The target is a fimbrial protein from Enterobacterales.

Target sequence: MLKKLSLITIGLSLSFHAGATSFTSNVTGGTVTSNLTMMVKASCSATVGNVAFGDQAAGAIKAGTVADKNMSLDIACDTTMANYTVSFTAADGISDAAKGIIKTKANSTVGYQLKWGDDTVKAKDSVVTVGGAAIAPAKKPTAASFSIPIKVKPVALGTVVSPGAANTSVNIKLTFN

Starting minibinder sequence: SEVLVGRRPDGTRHYHPLGGDPNEMDIRVRLNADPEEEEDNVEEVEVDNEDYDEVYIRRPRPQ

The predicted pose of the binder on its target:
């Protein structure tokens, strides 16, 4: 009985190469494209100091005679940014968004008014919008390093200025490309 | 997002973006500073660096 093993083995060997012709696939010289993509971004750092007014008389704050001080956000990049935005958050809340006045932690009678210190982001002496959307500059950066000065001024929030610590902080979110 | 923060000898703070979103910096400016005041939702983790008086990573507090 030779019908058994030999014919089965031969039959299996002969049938498999119909599938091998599919490997040749009729690639008629088509182009295969692999896309190489990358977003190149500036590498930046920032430097800023805290602002201290020291001891101030309540009457000087009420009279508006305390000189403003700059916080200067100094930005240094390895190349010129394509664009950036800044946003400001008041740690202890906003007293008057339209005037750019923020609250302090413990003294409900004293706030700080924020204004742009030059024309880099918005017009000099215009109000810094706090707690709003990210702010795009009116002037795109033209240098790899530049500064954003912000004027800070102690202000009375009402008709009375009470003694007590008038401390707060501002968080600045800088986003750039 | 994480930032590396270094305090320079002149008292200014220098911010470098770290991993996650390296094109974003979260910067805190104190007005009439309280240097021991804790910041909600943010932690500061001290690291060593020879070029600064104090160096730390500033990042969202884990919850």
């Amino acid at each position: 009985m030779l019908k058994k093993l030999s014919l089965i083995t031969i039959g299996l060997s002969l049938s498999f190469h119909a599938g091998a012709t599919s490997f040749t696939s009729n690639v008629t010289g088509g182009t295969v494209t692999s896309n190489l993509t990358m977003m190149v971004k500036a590498s930046c750092s920032a430097t800023v100091g805290n602002v201290a007014f020291g001891d101030q008389a309540a009457g000087a704050i009420k009279a508006g005679t305390v000189a403003d001080k700059n916080m200067s956000l100094d930005i240094a990049c390895d190349t010129t940014m394509a664009n950036y935005t800044v946003s400001f958050t008041a740690a202890d809340g906003i007293s008057d968004a339209a005037k750019g006045i923020i609250k302090t932690k413990a003294n409900s009678t004293v706030g700080y008014q924020l204004k742009w210190g030059d024309d880099t982001v918005k017009a000099k002496d215009s109000v810094v919008t706090v707690g709003g959307a990210a702010i795009a500059p009116a002037k795109k950066p033209t240098a790899a390093s530049f500064s954003i000065p912000i004027k800070v001024k102690p202000v009375a929030l009402g008709t009375v200025v009470s003694p007590g610590a008038a401390n707060t902080s501002v968080n600045i979110k800088l986003t750039f490309n | 997002s994480e930032v590396l923060v270094g305090r320079r000898p002149d008292g200014t703070r220098h911010y470098h973006p770290l991993g996650g979103d390296p094109n974003e910096m979260d910067i805190r400016v104190r007005l009439n500073a309280d240097p021991e005041e804790e910041e909600d939702n943010v932690e500061e983790v001290e690291v060593d660096n020879e070029d600064y008086d104090e160096v730390y990573i500033r990042r969202p507090r884990p919850q």

All structures and binding outcomes described here come from computation rather than experiment.

## Mutant 1: Y15F + M25G

Relative to the starting design, which serves as the first baseline, Y15F + M25G is predicted to be deleterious. Binder Met25, on strand 3, originally rests against target Cys44, Ser45, Ala46, Leu174 and Phe176, while binder Tyr15, on strand 2, touches target Ala46. The mutant cannot be placed reliably. Glycine removes an entire side chain and loosens the strand, which probably costs more than losing the tyrosine hydroxyl.

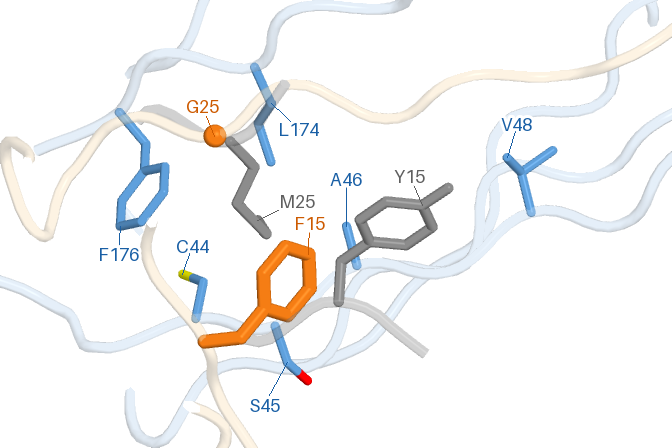
M25G and Y15F near target Ala46, Leu174 and Phe176, with old side chains in gray, new ones in orange and target residues in blue. Throughout, dashed lines are the polar contacts of just the one model drawn; the description keeps to bonds found in a majority of the models.

## Mutant 2: I27L + L31F

I27L + L31F is predicted to be neutral and is not retained. On binder strand 3, Leu27 keeps the contact with target Ile172 and adds Val48. Binder Phe31 preserves leucine's contacts with target Val51, Tyr112, Val152 and Thr168 and also reaches Met71, Ile102 and Val170, while binder Tyr15 stops packing against target Ala46. Broader hydrophobic contact brings no net gain here.

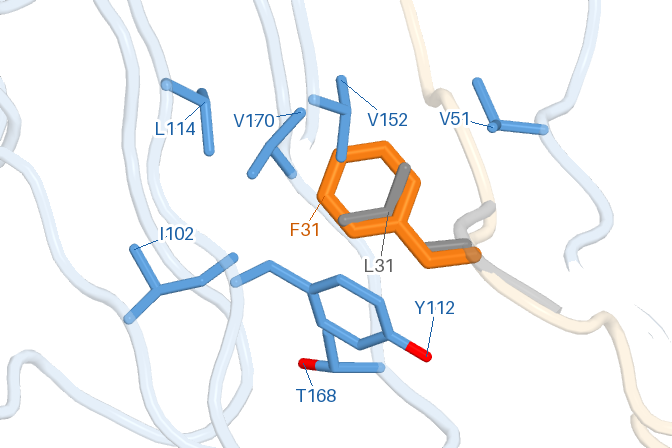
L31F among target Val51, Ile102, Tyr112 and Val152.

## Mutant 3: R8D + E24V

With R8D + E24V, computed binding goes down, and no dependable complex emerges. Valine cannot maintain the salt bridge from binder Glu24 to target Lys173. That loss is the likelier cause, since binder Arg8 only grazes target Thr47.

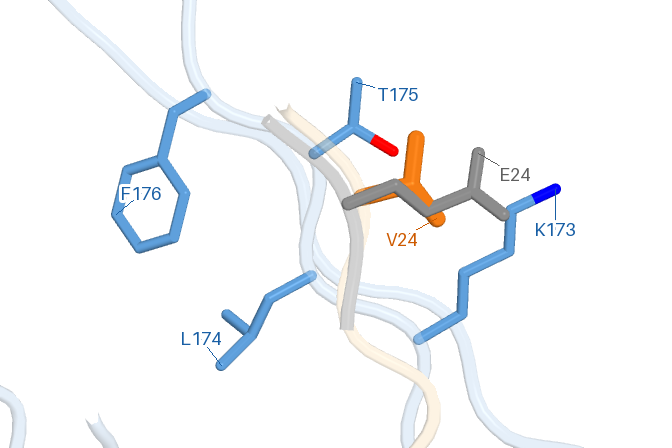
E24V beside target Lys173 and Thr175.

## Mutant 4: Y15F + A33P

The predicted effect of Y15F + A33P is negative. Phenylalanine could in principle preserve binder Tyr15's packing and backbone hydrogen bond with target Ala46, and binder loop residue Ala33 hardly meets target Asn50 and Val51. With the mutant's placement uncertain, the contacts leave this result unexplained.

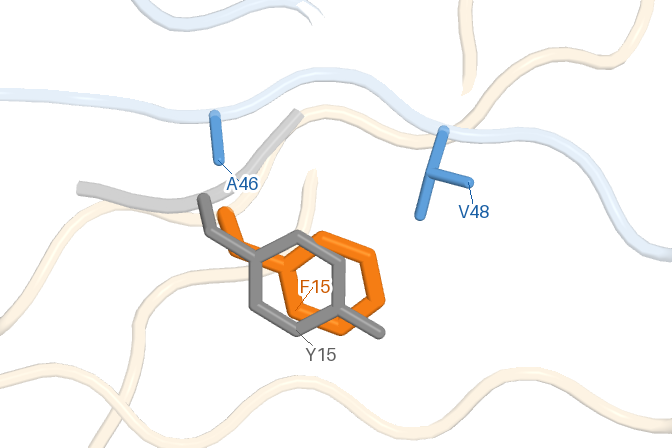
Y15F next to target Ala46 and Val48.

## Mutant 5: I27Y + V29S

I27Y + V29S is expected to reduce affinity. In the baseline, binder Ile27 leans on target Ile172 and binder Val29 on target Val48 and Met71, while their backbones pair with a target strand. The mutant has no convincing binding mode. Tyrosine may crowd this nonpolar surface, and small, polar serine may cover it poorly.

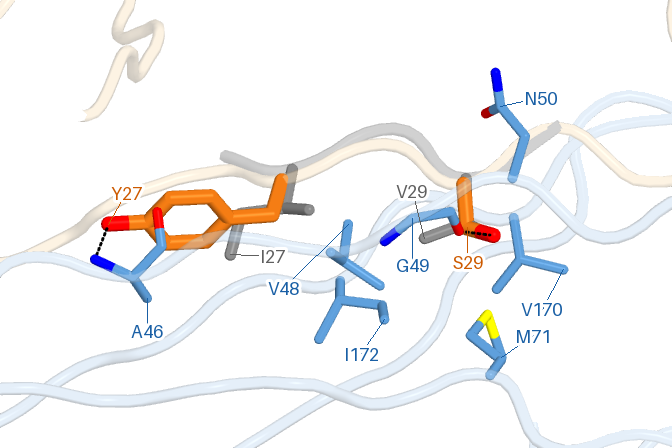
V29S and I27Y with target Val48, Met71, Val170 and Ile172.

## Mutant 6: M25L + E44V

M25L + E44V is computed to be favorable and becomes the baseline. Binder Leu25 still contacts target Ser45, Ala46 and Phe176 and keeps its backbone bond to Leu174, but no longer packs against Cys44 or Leu174. Binder His14 switches its hydrogen bond from target Ser45 to Thr47, and binder Pro22 meets target Lys41. The less flexible leucine may seat its neighbors better. Binder position 44 makes no lasting target contact, although valine could stabilize its strand.

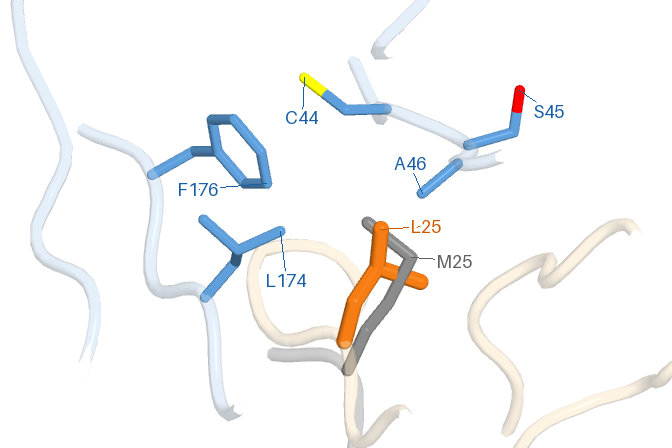
M25L amid target Cys44, Ser45, Ala46, Leu174 and Phe176.

## Mutant 7: G11A + E37P

Computed binding drops sharply with G11A + E37P, leaving no trustworthy complex. Binder Gly11 only brushes target Gly49 and Asn50, and binder Glu37 scarcely reaches target Lys105 in this baseline, so lost contacts explain little. Removing glycine and introducing proline both restrict the backbone, perhaps distorting the binder.

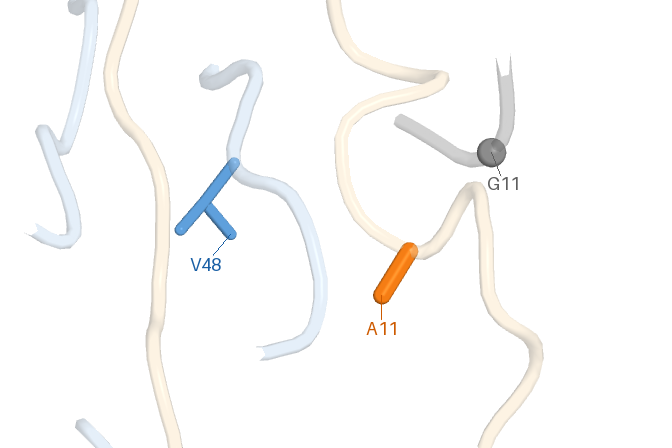
G11A near target Val48, with the mutant overlaid on the earlier design's pose.

## Mutant 8: G11Q + L31F

G11Q + L31F is predicted to be strongly deleterious, and its contacts cannot be assigned. In mutant 2, binder Phe31 is accommodated beside target Val51 and Tyr112, albeit in another background. Suspicion therefore falls on replacing binder Gly11, where a side chain may not fit the fold.

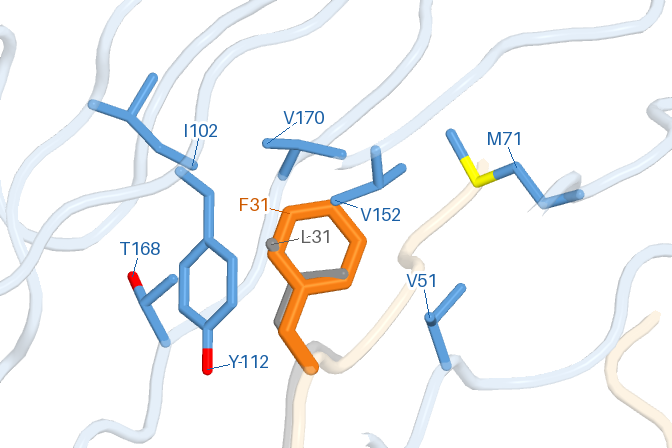
L31F with target Val51, Met71, Tyr112 and Val170.

## Mutant 9: E24K + L31R

For E24K + L31R, the predicted effect is strongly negative. No reliable interface is obtained, but either mutation could be responsible. Binder Lys24 would replace the salt bridge to target Lys173 with repulsion, and binder Arg31 would push a charge into the largely hydrophobic pocket lined by target Val51, Tyr112 and Val152.

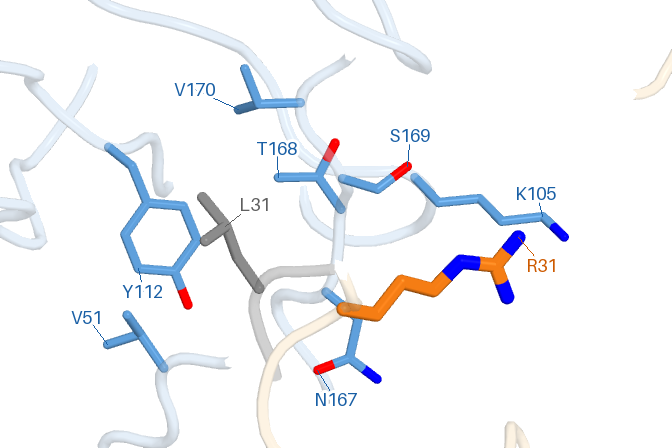
L31R near target Val51, Tyr112 and Thr168.

## Mutant 10: H16F + L25M

H16F + L25M is computed to be unfavorable. Binder Phe16 rests on target Ser45, which histidine only skimmed, and binder Met25 regains packing with target Cys44 and Leu174. However, binder His14 returns from target Thr47 to Ser45, and binder Pro22 leaves target Lys41. This reversal of mutant 6 suggests that leucine suits the site better despite its narrower contact, though H16F may contribute.

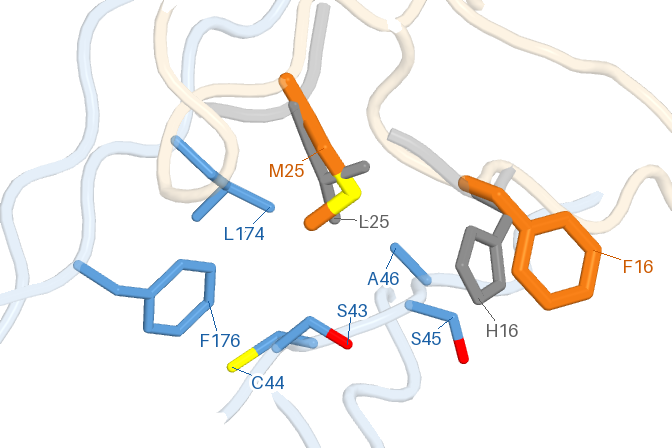
L25M and H16F beside target Cys44, Ser45, Leu174 and Phe176.

## Mutant 11: R30F + L31I

R30F + L31I is expected to enhance affinity, and both mutations are carried forward. Binder Phe30 keeps arginine's backbone bonds to target Asn50 and Val51 and extends its packing to Ser169. Binder Ile31 trades target Val51 and Val152 for Phe53 while retaining Tyr112 and Thr168. The flat ring and the strand-favoring isoleucine may both improve the fit, but their effects are not separated.

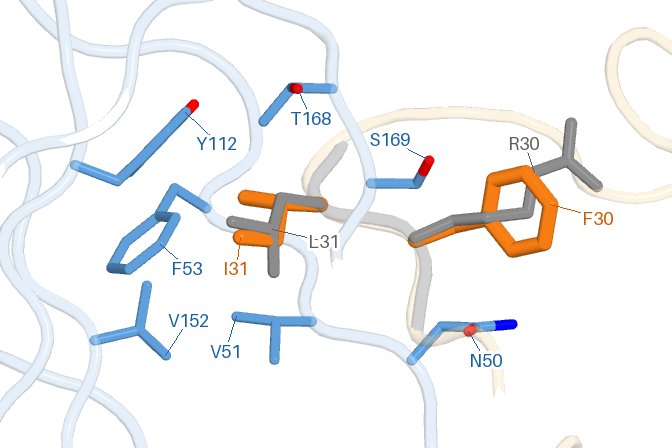
L31I and R30F with target Asn50, Phe53, Tyr112 and Ser169.

## Mutant 12: Y15G + F30H

Y15G + F30H sends computed binding down steeply, and the binder's position becomes uncertain. Glycine removes the binder Tyr15 ring, which now lies against target Val48. Histidine is smaller and more polar than binder Phe30 and may cover target Asn50 and Ser169 less well.

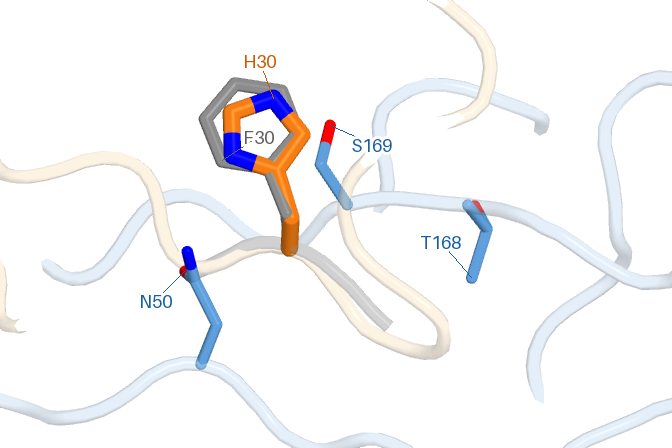
F30H beside target Asn50, Thr168 and Ser169.

## Mutant 13: I27Y + I31V

I27Y + I31V is computed to be highly unfavorable and yields no credible complex. Valine shortens the binder side chain facing target Phe53 and Tyr112, possibly leaving a gap. I27Y also occurs in mutant 5, consistent with tyrosine being too bulky near target Ile172, although it is never tested alone.

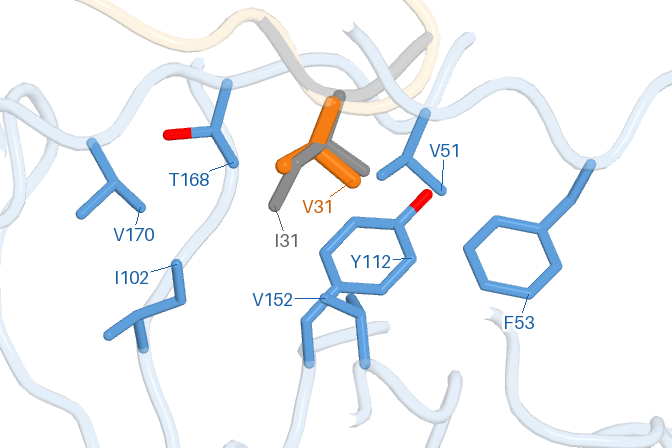
I31V among target Phe53, Tyr112 and Thr168.

## Mutant 14: A33P + R58W

The predicted effect of A33P + R58W is positive, making this the baseline. Binder position 33 shifts its contact from target Asn167 to Asn50. On binder strand 5, Trp58 settles against target Asn171, whereas arginine had no persistent partner. Binder Arg13 gains a hydrogen bond to target Asn50, although binder Arg28 loses one to target Ser169. Proline may stiffen the loop while tryptophan widens the interface. Given mutant 4, any benefit of A33P may depend on its background.

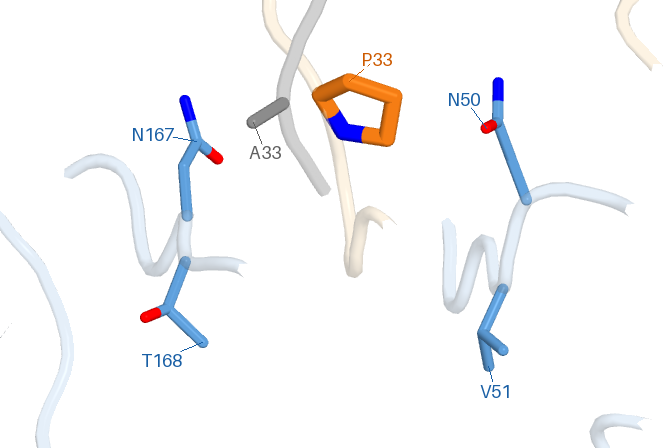
A33P near target Asn50, Val51 and Asn167.

## Mutant 15: R13L + E24S

R13L + E24S is expected to reduce affinity. Binder Leu13 keeps the backbone pairing with target Val48 but loses the hydrogen bond to Asn50. Binder Ser24 gives up the salt bridge to target Lys173, and the bridge from binder Asp26 disappears too. These polar losses plausibly explain the decline, in line with mutants 3 and 9.

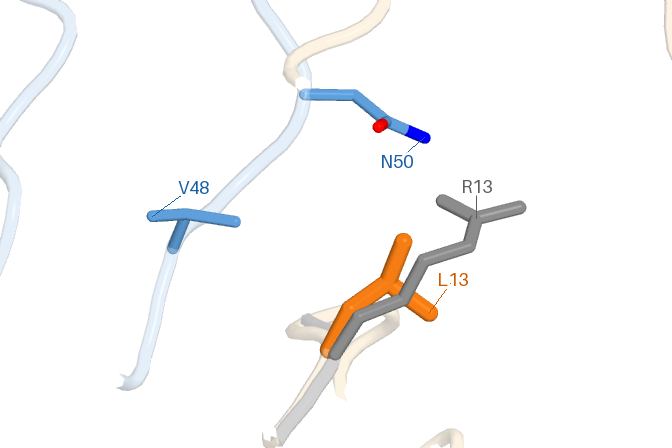
R13L beside target Val48 and Asn50.

## Mutant 16: Y15W + I27S

Y15W + I27S is predicted to be severely deleterious, with no well-defined placement. In the baseline, binder Tyr15 contacts target Val48 and binder Ile27 contacts target Ala46. Tryptophan may be too large here, while serine would remove hydrophobic bulk from the middle of the interface.

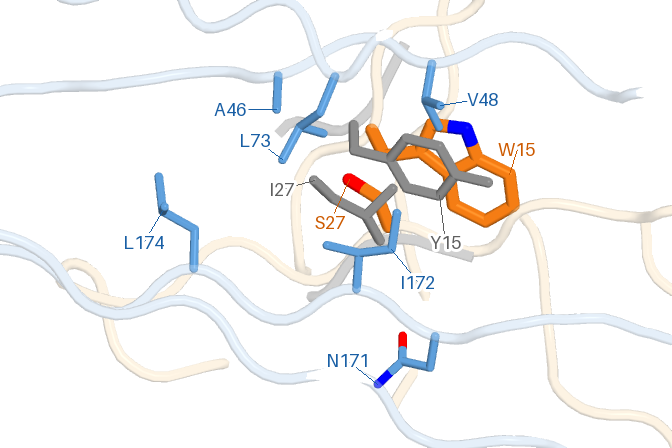
I27S and Y15W with target Ala46, Val48, Ile172 and Leu174.

## The final design and the target's preferences

The best design is mutant 14, which carries M25L + R30F + L31I + A33P + E44V + R58W and is predicted to bind far better than the start.

Final sequence: SEVLVGRRPDGTRHYHPLGGDPNELDIRVFINPDPEEEEDNVEVVEVDNEDYDEVYIWRPRPQ

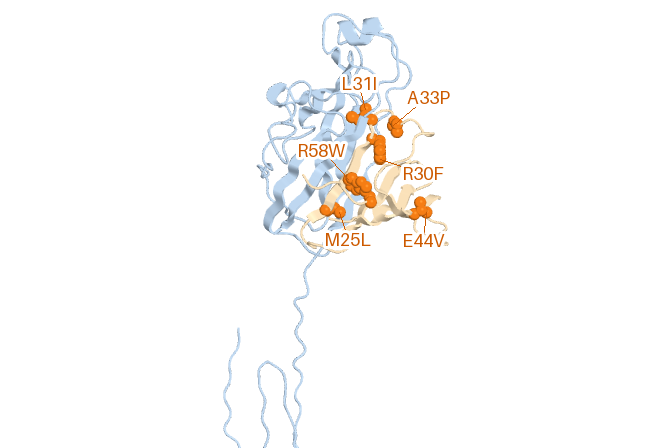
The final complex, with the target in pale blue, the binder in pale orange and side chains that differ from the start as orange spheres.

The predictions favor a binder that pairs its strands with the target's: binder residues 13 and 15 bond to the backbone of target Val48 and Ala46, while binder residues 25, 27, 29 and 31 follow the target strand from Leu174 to Thr168. Those four positions do best with aliphatic side chains, here leucine, isoleucine, valine and isoleucine. Just beyond them, binder Asn32, which is never varied, hydrogen-bonds to target Val51, Phe53 and Tyr112.

Around this core, the favored binder has tyrosine at 15 against target Val48, acidic residues at 24 and 26 facing target Lys173, arginine at 13 for target Asn50, and aromatic rings at 30 and 58 over target Ser169 and Asn171. Because the mutations come in pairs, these individual preferences remain inferences. The predictions argue against replacing binder Gly11 or Glu24, reducing core side chains to glycine or serine, placing tyrosine at 27, or burying a charge at 31.